Engineer: The target is a cupin type-2 domain-containing protein from Actinomycetes.
Target sequence: MTWTAMSTVEGLSLIGGQGRFRTLATAEGGLAYEIHYPAGVASPVHSHDHDSIVYLISGSLRGTLDGADVTLEAGGTIVHPRGVPHSVEAIVDSQWVEFKTPLPARPPIAE
Starting binder, an antibody Fv, HC (VH) then LC (VL): VH: EVQLVESGGGLVQPGGSLRLSCAASEITKKDANMRWVRQAPGKGLEWVSDIWPADVTIYADSVKGRFSISRDNSKNTMYLQMSDLRAEDTAVYYCARIRGPGGYYMDVWGQGTTVTVSS VL: DIQMTQSPASLSASVGDRVTISCQASQDIGIYVNWYQHKPGRAPKLLIFDAKNLHTGVPSRFSGSGSGTHFTLTISSLQPEDIATYYCLQDYKYPLTFGGGTKVEIK

Co-folded model of the target and the binder:
């Protein structure tokens, strides 16, 4: 279980620094990541052709979903549906699990 | 310098089977994505199959249930087991690695191996 | 499935000409288009990834543009070694689909 530096999401550079991620599982129906953002690190607005389901383990996230402001506290869940623009920023050091379904045609996050 | 070499092509009758191999010149990490692409005579390129980490496999509908992609990381080799071959499977088959500097794309391709399905 | 409609199917141009090849996706696919060059008897070769990024070692006369549903590959000054068939590929979602190809020849 090795963490990898995370520098991009959907080909877009992260804002405010790097995160870290590790792949928890890969299956025909999708994949799961564990992701850690230090405070102030953000994913810019993006969309994709898969659903992403976020379960926040610790910290606090804010962002946008379809243009509306959203927040997420530890223990909470949010869905980023396919085709819907969204963004994510860590208010404090934050760690979450993210399920992506169906399986993306290429890995959606990278160093 | 990574090179990919396909082998195992040949002439086969309809309904027959054939196993293609794709050997890499260097160790391919087991968590890399690999791909088969084919080109039928006079036609364009067509995606056939992908293999993901943990050997998760995805297939084009035209080959699903008849082709099986796999790999043996100890031999740096990917395979395409083809069964119930049909005339429309006649093609040059290319293997490709999916990964490169700055992104995820087919950065290395093999030279291809030819499969001919003919009575 | 996403259909990639590539045009023209073939073209002839003189050395030094500007050549433009287009690819139309049947739905919005963001920037998820790659362009490949294929010469007979050779492996395909990556030119452009993610719509506009030039792959290492590809001559600067090649460029890509577009997002959403319409994408172009441009050769600013056609050279004899650019005789090939060119393909767009979407990797936005499975199944992966190529355009039908554009055969480029010299007059």
């Amino acid at each position: 279980m090795t963490w990898t530096a995370m520098s991009t999401v959907e080909g877009l550079s992260l804002i405010g620094g790097q995160g870290r991620f590790r792949t928890l599982a890969t299956a025909e129906g999708g994949l799961a990541y564990e992701i850690h953002y230090p405070a102030g690190v953000a994913s810019p607005v993006h969309s994709h052709d898969h659903d992403s389901i976020v379960y926040l383990i610790s910290g606090s996230l804010r962002g946008t979903l379809d243009g509306a402001d959203v927040t997420l506290e530890a223990g909470g869940t949010i869905v980023h549906p396919r085709g819907v623009p969204h963004s994510v920023e860590a208010i404090v050091d934050s760690q979450w699990v993210e399920f992506k379904t169906p399986l993306p045609a290429r890995p959606p996050i990278a160093e | 310098e990574v090179q990919l070499v396909e082998s195992g092509g040949g002439l086969v009758q309809p309904g027959g089977s054939l196993r293609l191999s794709c050997a890499a010149s260097e160790i391919t990490k087991k968590d890399a994505n690999m791909r088969w692409v084919r080109q039928a005579p006079g036609k364009g390129l067509e995606w056939v199959s992908d293999i993901w980490p943990a050997d998760v496999t995805i297939y084009a509908d035209s080959v699903k249930g008849r082709f099986s992609i796999s790999r043996d990381n100890s031999k740096n080799t990917m395979y395409l087991q083809m069964s119930d071959l049909r005339a429309e499977d006649t093609a040059v088959y290319y293997c490709a690695r999916i990964r490169g500097p700055g992104g995820y794309y087919m950065d290395v391709w093999g030279q291809g191996t030819t499969v001919t399905v003919s009575s | 499935d996403i259909q990639m409609t590539q045009s023209p199917a073939s073209l002839s141009a003189s050395v030094g000409d500007r050549v433009t090849i287009s690819c139309q996706a049947s739905q919005d696919i963001g920037i998820y288009v790659n362009w490949y060059q294929h010469k007979p008897g050779r492996a395909p070769k990556l030119l452009i990834f993610d719509a506009k990024n030039l792959h290492t070692g590809v001559p600067s006369r090649f460029s890509g543009s577009g997002s959403g549903t319409h994408f172009t590959l441009t050769i600013s000054s056609l050279q004899p070694e650019d005789i090939a068939t060119y393909y767009c590929l979407q990797d936005y979602k499975y199944p992966l689909t190529f355009g039908g190809g554009t055969k480029v020849e010299i007059k």
The structures are modelled, and every effect on binding given here comes from a computed interface score, not from an experiment. Numbering is sequential along each chain. The first mutant is LC Y32E, in CDR-L1. Does Y32E render the binder less effective at binding the target?

Analyst: In the starting design, LC Y32 hydrogen-bonds to target E10 and also lies against target R106. The prediction is no: the mutant is more effective, by a large margin, and becomes the reference. LC E32 now forms a salt bridge with target R106. The likely reason is charge, since a negative side chain suits an arginine better than a neutral tyrosine does. The whole pose also shifts. HC W52 gives up target T26 and L103 but reaches A105 and P108, and HC P53 now meets target P107.

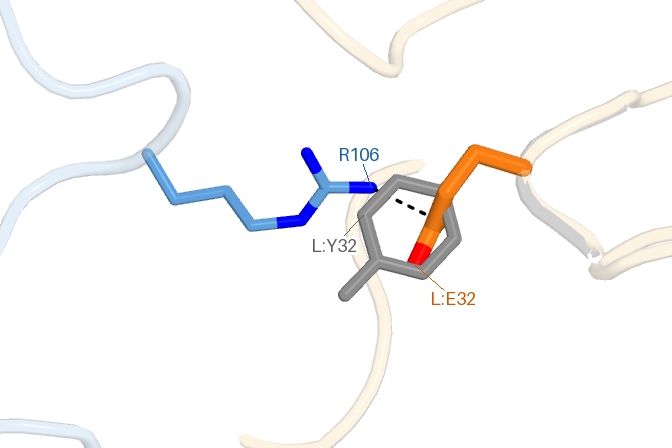
Close-up of LC Y32E, with the old side chain gray, the new one orange and target R106 blue; the old binder is laid onto the new pose. In every panel, a dashed line is a polar contact in that particular model; some don't hold up in repeat predictions, and the text doesn't count them.

Engineer: Next is HC P53E, in CDR-H2. Determine whether the P53E variant retains, exceeds, or falls short of the binding of the reference.

Analyst: HC P53 rests against target P107 in the reference. The mutant is predicted to fall far short, so P53E is not carried forward. The model finds no placement for HC E53 that can be trusted, so there are no new contacts to read and nothing at the interface that explains the drop.

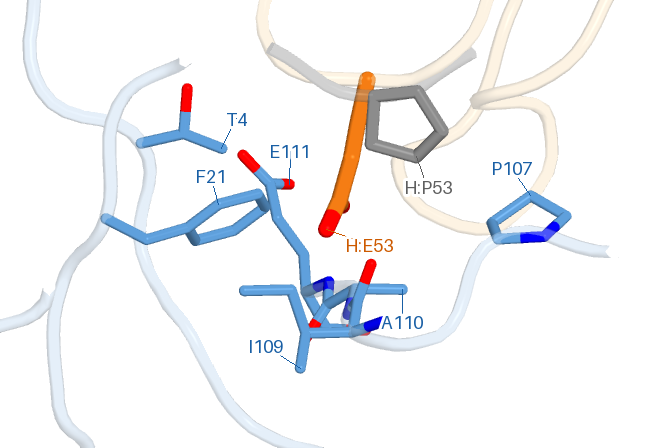
Close-up of HC P53E laid onto the earlier design's pose, with target T4, F21, P107, I109, A110 and E111 drawn.

Engineer: Now the same substitution with a partner four residues along the same loop: HC P53E/T57I. What's the binding verdict on P53E/T57I?

Analyst: HC P53 still starts out against target P107, while HC T57 only grazes target T26. The verdict is favorable: plainly stronger binding is predicted, and this double mutant becomes the reference. HC E53 now sits against target T4, F21 and E111, and its side chain hydrogen-bonds to the backbone of E111, despite the like charge nearby. HC K29 gains a salt bridge with the same E111, which may help offset that repulsion. P53E alone fared badly, so the gain belongs to the pair. HC I57 still only grazes T26, so the contacts don't show what it adds.

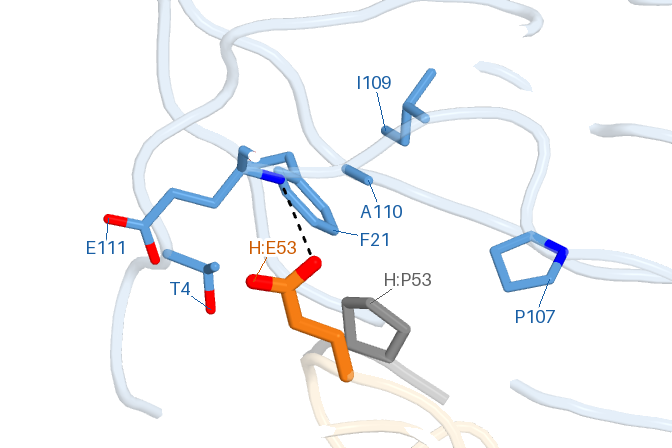
Close-up of HC P53E in the P53E/T57I mutant, with target T4, F21, P107, I109, A110 and E111 drawn.

Engineer: The next mutant changes both chains: HC I57W in CDR-H2 and LC D91P in CDR-L3. If I57W/D91P went into the binder, would the complex with the target be more or less stable?

Analyst: HC I57 has only its faint touch on target T26, whereas LC D91 holds a salt bridge with target R106. The complex is predicted to be much less stable, and the reference stays. Neither HC W57 nor LC P91 keeps a lasting contact with the target, and the pose shifts, costing HC W52, E53 and V56 some of their contacts. Proline carries no charge, so losing the bridge to R106 is a plausible part of the harm, but the tryptophan came along with it and the two can't be separated.

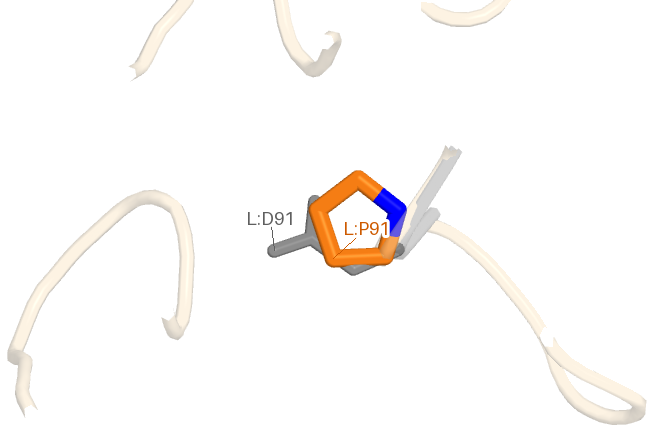
Close-up of LC D91P, with the old binder laid onto the new pose; no target residue is close enough to be drawn.

Engineer: Another two-chain mutant: HC Y104W in CDR-H3 with LC Y92K in CDR-L3. Is this binder a worse binder after Y104W/Y92K than the reference is?

Analyst: HC Y104 lies against target R106 and P107, and LC Y92 has only slight contact with target D49 and A105. The prediction is no: it binds plainly better, and both substitutions enter the reference. HC W104 covers the same two target residues as before. LC K92 forms a new salt bridge with D49, and a positive side chain opposite an aspartate is the likelier source of the gain, though this mutant doesn't isolate it.

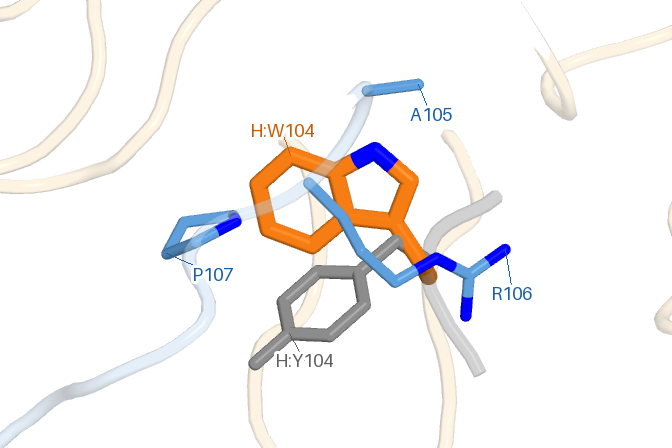
Close-up of HC Y104W, with target A105, R106 and P107 drawn.

Engineer: Then HC W52M in CDR-H2 with LC E32D in CDR-L1. What happens to binding if we go with W52M/E32D?

Analyst: HC W52 spreads over target L31, P104, A105, R106, P107 and P108. LC E32 bridges target R106, with target D49, a like charge, close by. Binding is predicted to get much weaker, so the reference is unchanged. HC M52 keeps only P107, while LC D32 still bridges R106. That points towards the lost aromatic surface at HC 52 as the main cause, an inference that this pair alone can't settle.

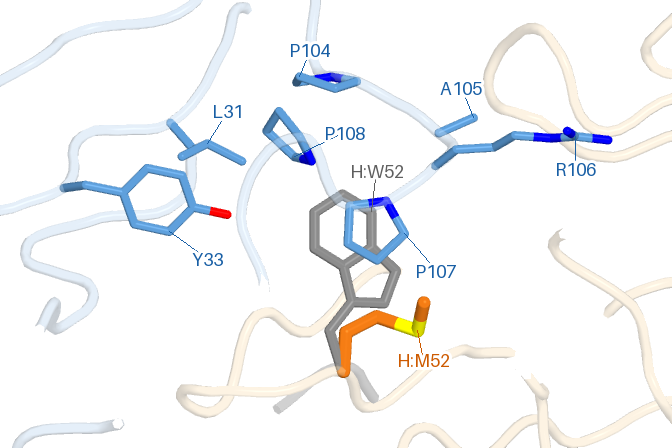
Close-up of HC W52M, with target L31, Y33, P104, A105, R106, P107 and P108 drawn.

Engineer: Two substitutions within CDR-H2 come next: HC E53L/V56Y. Does E53L/V56Y render the binder less effective at binding the target?

Analyst: HC E53 touches target T4 and hydrogen-bonds to the backbone of E111. HC V56 nestles among target T23, T26, L31 and Y33. Yes, the mutant is predicted to be far less effective, and it is set aside. HC L53 touches T4, F21, A110 and E111 but can't make the hydrogen bond. HC Y56 loses T23 and Y33, and gains L103 and a hydrogen bond to the backbone of P104. More contacts at one position evidently don't guarantee better binding. Losing the polar group at 53 may matter, but the blame can't be divided.

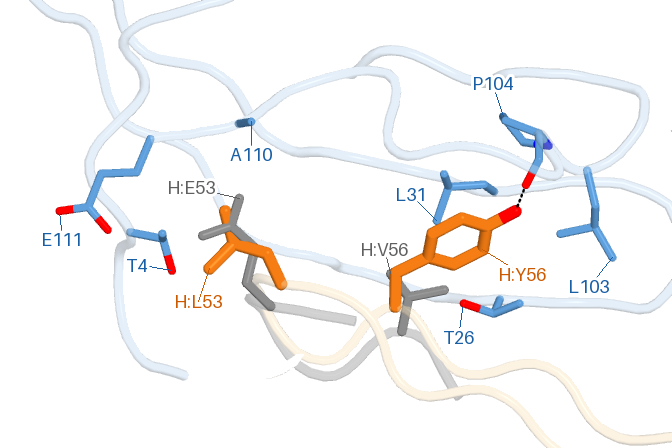
Close-up of HC V56Y and E53L, with target T4, T26, L31, L103, P104, A110 and E111 drawn.

Engineer: A single substitution in CDR-L3 now, LC K93D. Determine whether the K93D variant retains, exceeds, or falls short of the binding of the reference.

Analyst: LC K93 does no more than brush target A105. Even so, the mutant is predicted to fall far short, and the reference holds. LC D93 brushes A105 just as lightly, so the contacts don't explain the loss. The substitution does turn a positive charge negative, which may be unwelcome with acidic target D49 near this loop.

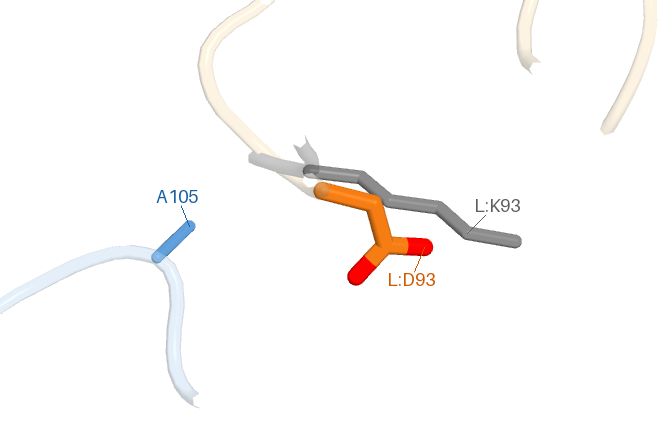
Close-up of LC K93D, with target A105 drawn.

Engineer: One position earlier in the same loop is LC K92P. What's the binding verdict on K92P?

Analyst: LC K92 holds the salt bridge with target D49. The verdict is unfavorable: much weaker binding is predicted, and lysine stays. LC P92 gets no reliable placement, so its contacts can't be read. What is certain is that proline has no charge to offer D49, and that loss probably contributes.

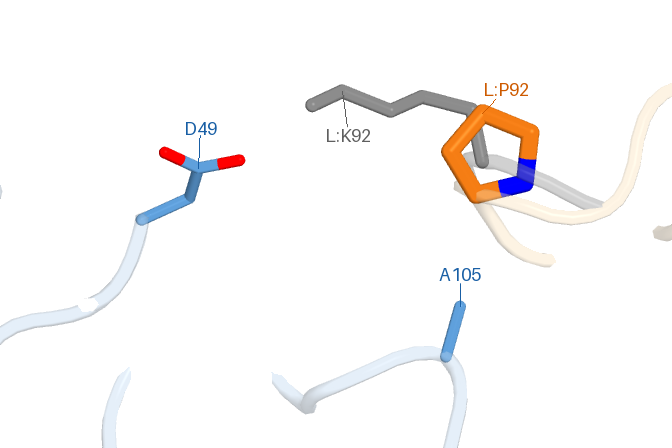
Close-up of LC K92P laid onto the earlier design's pose, with target D49 and A105 drawn.

Engineer: Back to CDR-H2, with HC W52Q on its own. If W52Q went into the binder, would the complex with the target be more or less stable?

Analyst: HC W52 still covers target L31 and the stretch from P104 to P108. The complex is predicted to be much less stable, so tryptophan remains in the reference. HC Q52 keeps P107 and hydrogen-bonds to the backbone of A105, and LC D50 picks up a salt bridge with target R106. None of this makes up for the loss, presumably because a smaller, polar side chain can't replace the broad aromatic one. Here the effect does belong to position 52.

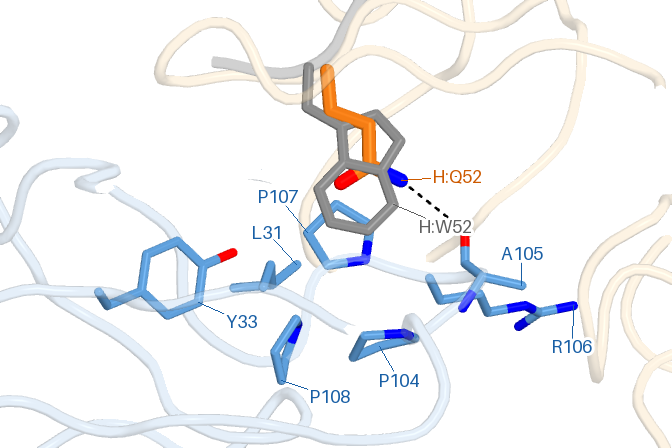
Close-up of HC W52Q, with target L31, Y33, P104, A105, R106, P107 and P108 drawn.

Engineer: Still in CDR-H2, the next mutant is HC A54I/I58T. Is this binder a worse binder after A54I/I58T than the reference is?

Analyst: HC A54 sits against target F21, and its backbone hydrogen-bonds to T23. HC I58 lies against target L103. Yes, it is predicted to bind far worse, and neither substitution is kept. The binder settles into a different pose: the backbone of HC I54 now bonds to T26, its side chain meets L31, R106 and P107, and HC T58 has no lasting contact. A bulkier residue at 54 and a more polar one at 58 could each disturb the fit, and this pair can't say which does.

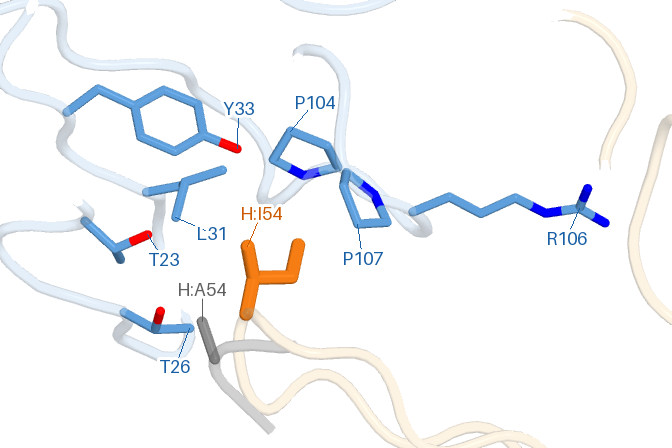
Close-up of HC A54I, with the old binder laid onto the new pose and target T23, T26, L31, Y33, P104, R106 and P107 drawn.

Engineer: Now HC V56Y again, this time with LC Y94W in CDR-L3. What happens to binding if we go with V56Y/Y94W?

Analyst: HC V56 has its place among target T23, T26, L31 and Y33, and LC Y94 lies against target L103 and A105. Binding is predicted to get much weaker, and the reference stands. HC Y56 again loses T23 and Y33 while bonding to the backbone of P104. LC W94 keeps its old contacts, adds P104 and also bonds to that backbone. Tyrosine may simply be too large for the spot valine fills, but both mutants carrying it had a second change.

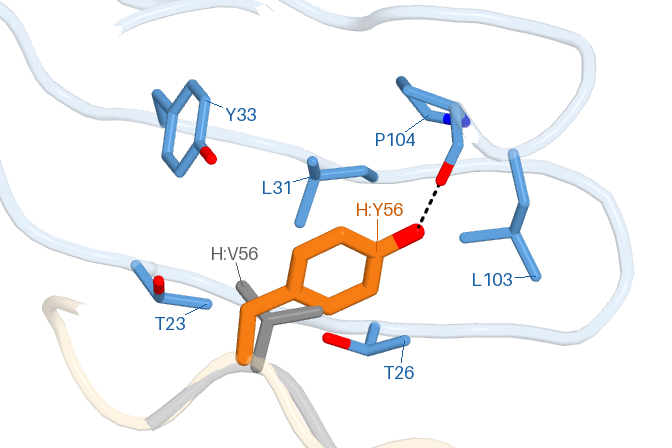
Close-up of HC V56Y, with target T23, T26, L31, Y33, L103 and P104 drawn.

Engineer: Next, HC W52Y with LC D91T. Does W52Y/D91T render the binder less effective at binding the target?

Analyst: HC W52 has its broad contact with target L31 and P104 to P108, and LC D91 its salt bridge with target R106. Yes, far less effective, according to the prediction, and the reference is kept. Neither new side chain is placed with any certainty, so the model gives no contacts to explain the result. Threonine has no charge for R106, and tyrosine is smaller than tryptophan; either could matter.

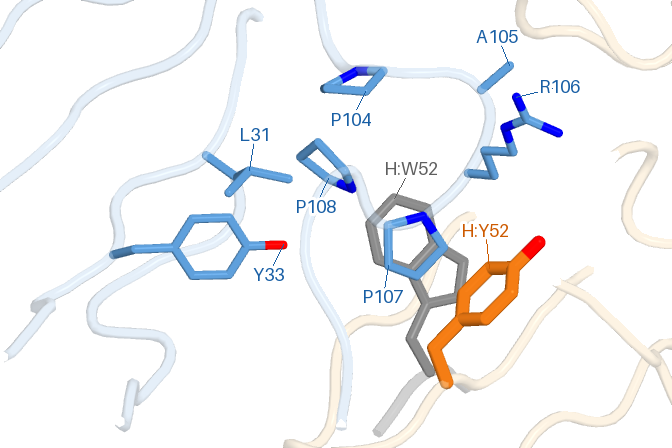
Close-up of HC W52Y, with target L31, Y33, P104, A105, R106, P107 and P108 drawn.

Engineer: Then HC E53R with LC Y94S. Determine whether the E53R/Y94S variant retains, exceeds, or falls short of the binding of the reference.

Analyst: HC E53 touches target T4 and hydrogen-bonds to the backbone of E111, beside that residue's like charge. LC Y94 covers target L103 and A105. The mutant is predicted to fall far short and is dropped. On paper HC R53 looks good, since it turns a repulsion into a salt bridge with E111. LC S94, though, has only faint contact with L103, P104 and A105. The missing aromatic ring may outweigh the new bridge, but the two effects aren't separated.

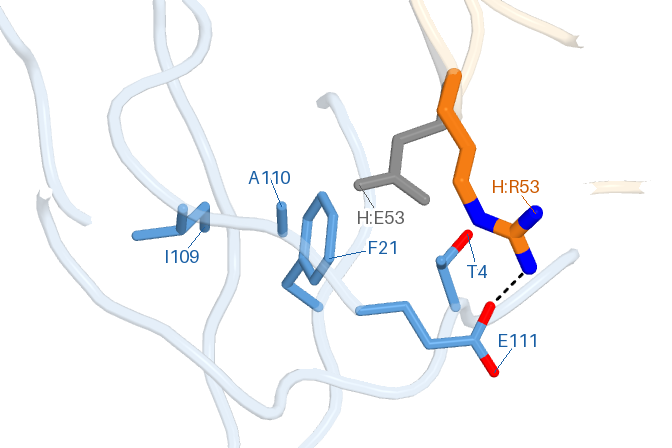
Close-up of HC E53R, with target T4, F21, I109, A110 and E111 drawn.

Engineer: And LC Y94F alone. What's the binding verdict on Y94F?

Analyst: LC Y94 is the same tyrosine against target L103 and A105. The verdict is indifferent: no real change is predicted, so the reference keeps its tyrosine. LC F94 holds both contacts and adds P104. Phenylalanine retains the aromatic ring and loses only the hydroxyl, which suggests the hydroxyl matters little here. HC W52 loses L31, P104 and P108 in this model, yet LC D50 gains a salt bridge with R106, which may compensate.

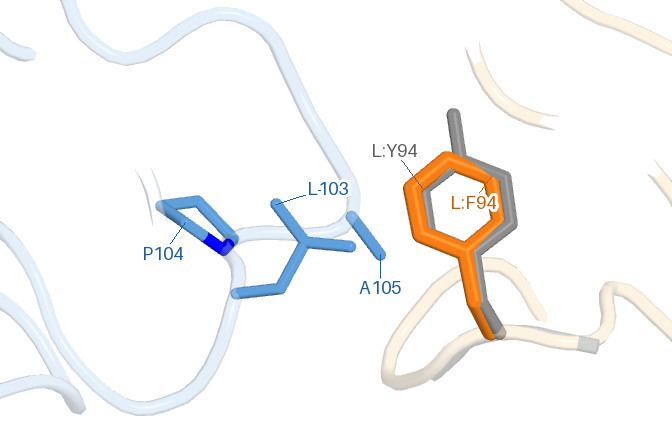
Close-up of LC Y94F, with target L103, P104 and A105 drawn.

Engineer: Next is HC W52L with LC D91I. If W52L/D91I went into the binder, would the complex with the target be more or less stable?

Analyst: HC W52 and LC D91 start from the same contacts as before: the broad surface around target P104 to P108, and the bridge to R106. The complex is predicted to be much less stable, and the reference is unchanged. HC L52 retains only P107, and LC I91 just skims A105 and R106. Both losses make sense, one of aromatic surface and one of charge, but their shares are unknown.

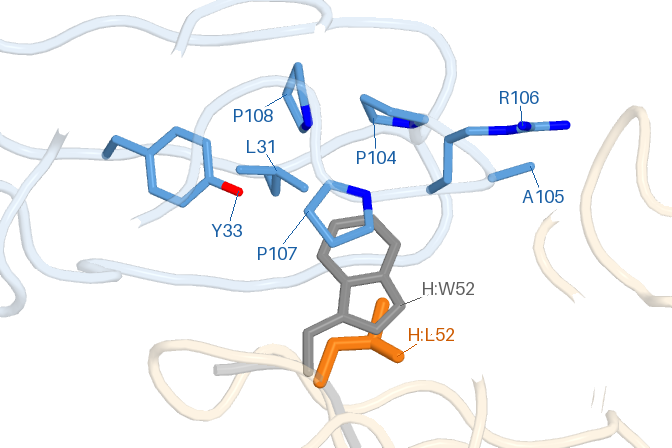
Close-up of HC W52L, with target L31, Y33, P104, A105, R106, P107 and P108 drawn.

Engineer: Which design is the overall best, then?

Analyst: It is the mutant reached with HC Y104W/LC Y92K. It differs from the start by HC P53E, T57I and Y104W and LC Y32E and Y92K, and is predicted to bind far better than the starting design.
Final sequence: VH: EVQLVESGGGLVQPGGSLRLSCAASEITKKDANMRWVRQAPGKGLEWVSDIWEADVIIYADSVKGRFSISRDNSKNTMYLQMSDLRAEDTAVYYCARIRGPGGWYMDVWGQGTTVTVSS VL: DIQMTQSPASLSASVGDRVTISCQASQDIGIEVNWYQHKPGRAPKLLIFDAKNLHTGVPSRFSGSGSGTHFTLTISSLQPEDIATYYCLQDKKYPLTFGGGTKVEIK

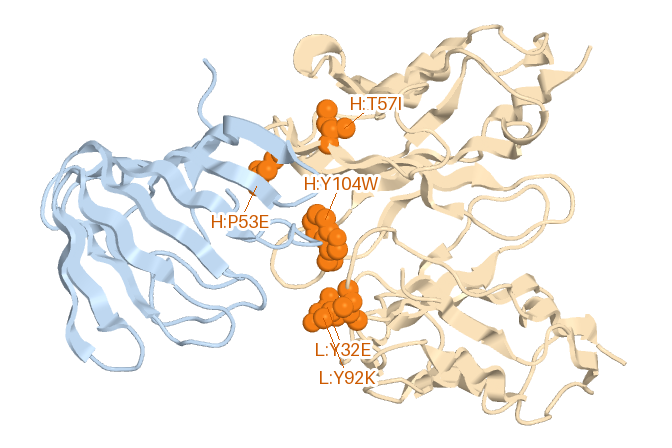
The whole final complex, target pale blue and binder pale orange, with the side chains that differ from the start shown as orange spheres.

Engineer: What does this target want from a binder?

Analyst: The predictions favor a large aromatic anchor at HC 52, set against target L31 and the loop from P104 to P108. Tryptophan is the one to keep: glutamine fails alone, and methionine, tyrosine and leucine fail in pairs.

Around that anchor, charges should answer the target's own. Target R106 favors acids: LC E32 gave a large predicted gain by itself, and LC D91 looks worth keeping, though it was only ever replaced alongside another change. Target D49 favors a positive LC K92, and the loss with proline supports that. Avoid an acid at LC 93, even though the contacts there don't show why.

HC E53 helps only in company with HC I57, and neither leucine nor arginine, each tried with a partner, improves on it. HC V56 seems to want to stay compact. HC A54 and I58 are best left alone, since changing them together is costly. LC 94 wants an aromatic ring, tyrosine or phenylalanine; serine and tryptophan appeared only in losing pairs. HC W104 is a sound choice against R106 and P107, but its own share of the gain is unproven.

The broader lesson is to match charge and keep the aromatic anchor, and not to trust a new contact by itself: several mutants gained hydrogen bonds or salt bridges and were still predicted to bind far worse.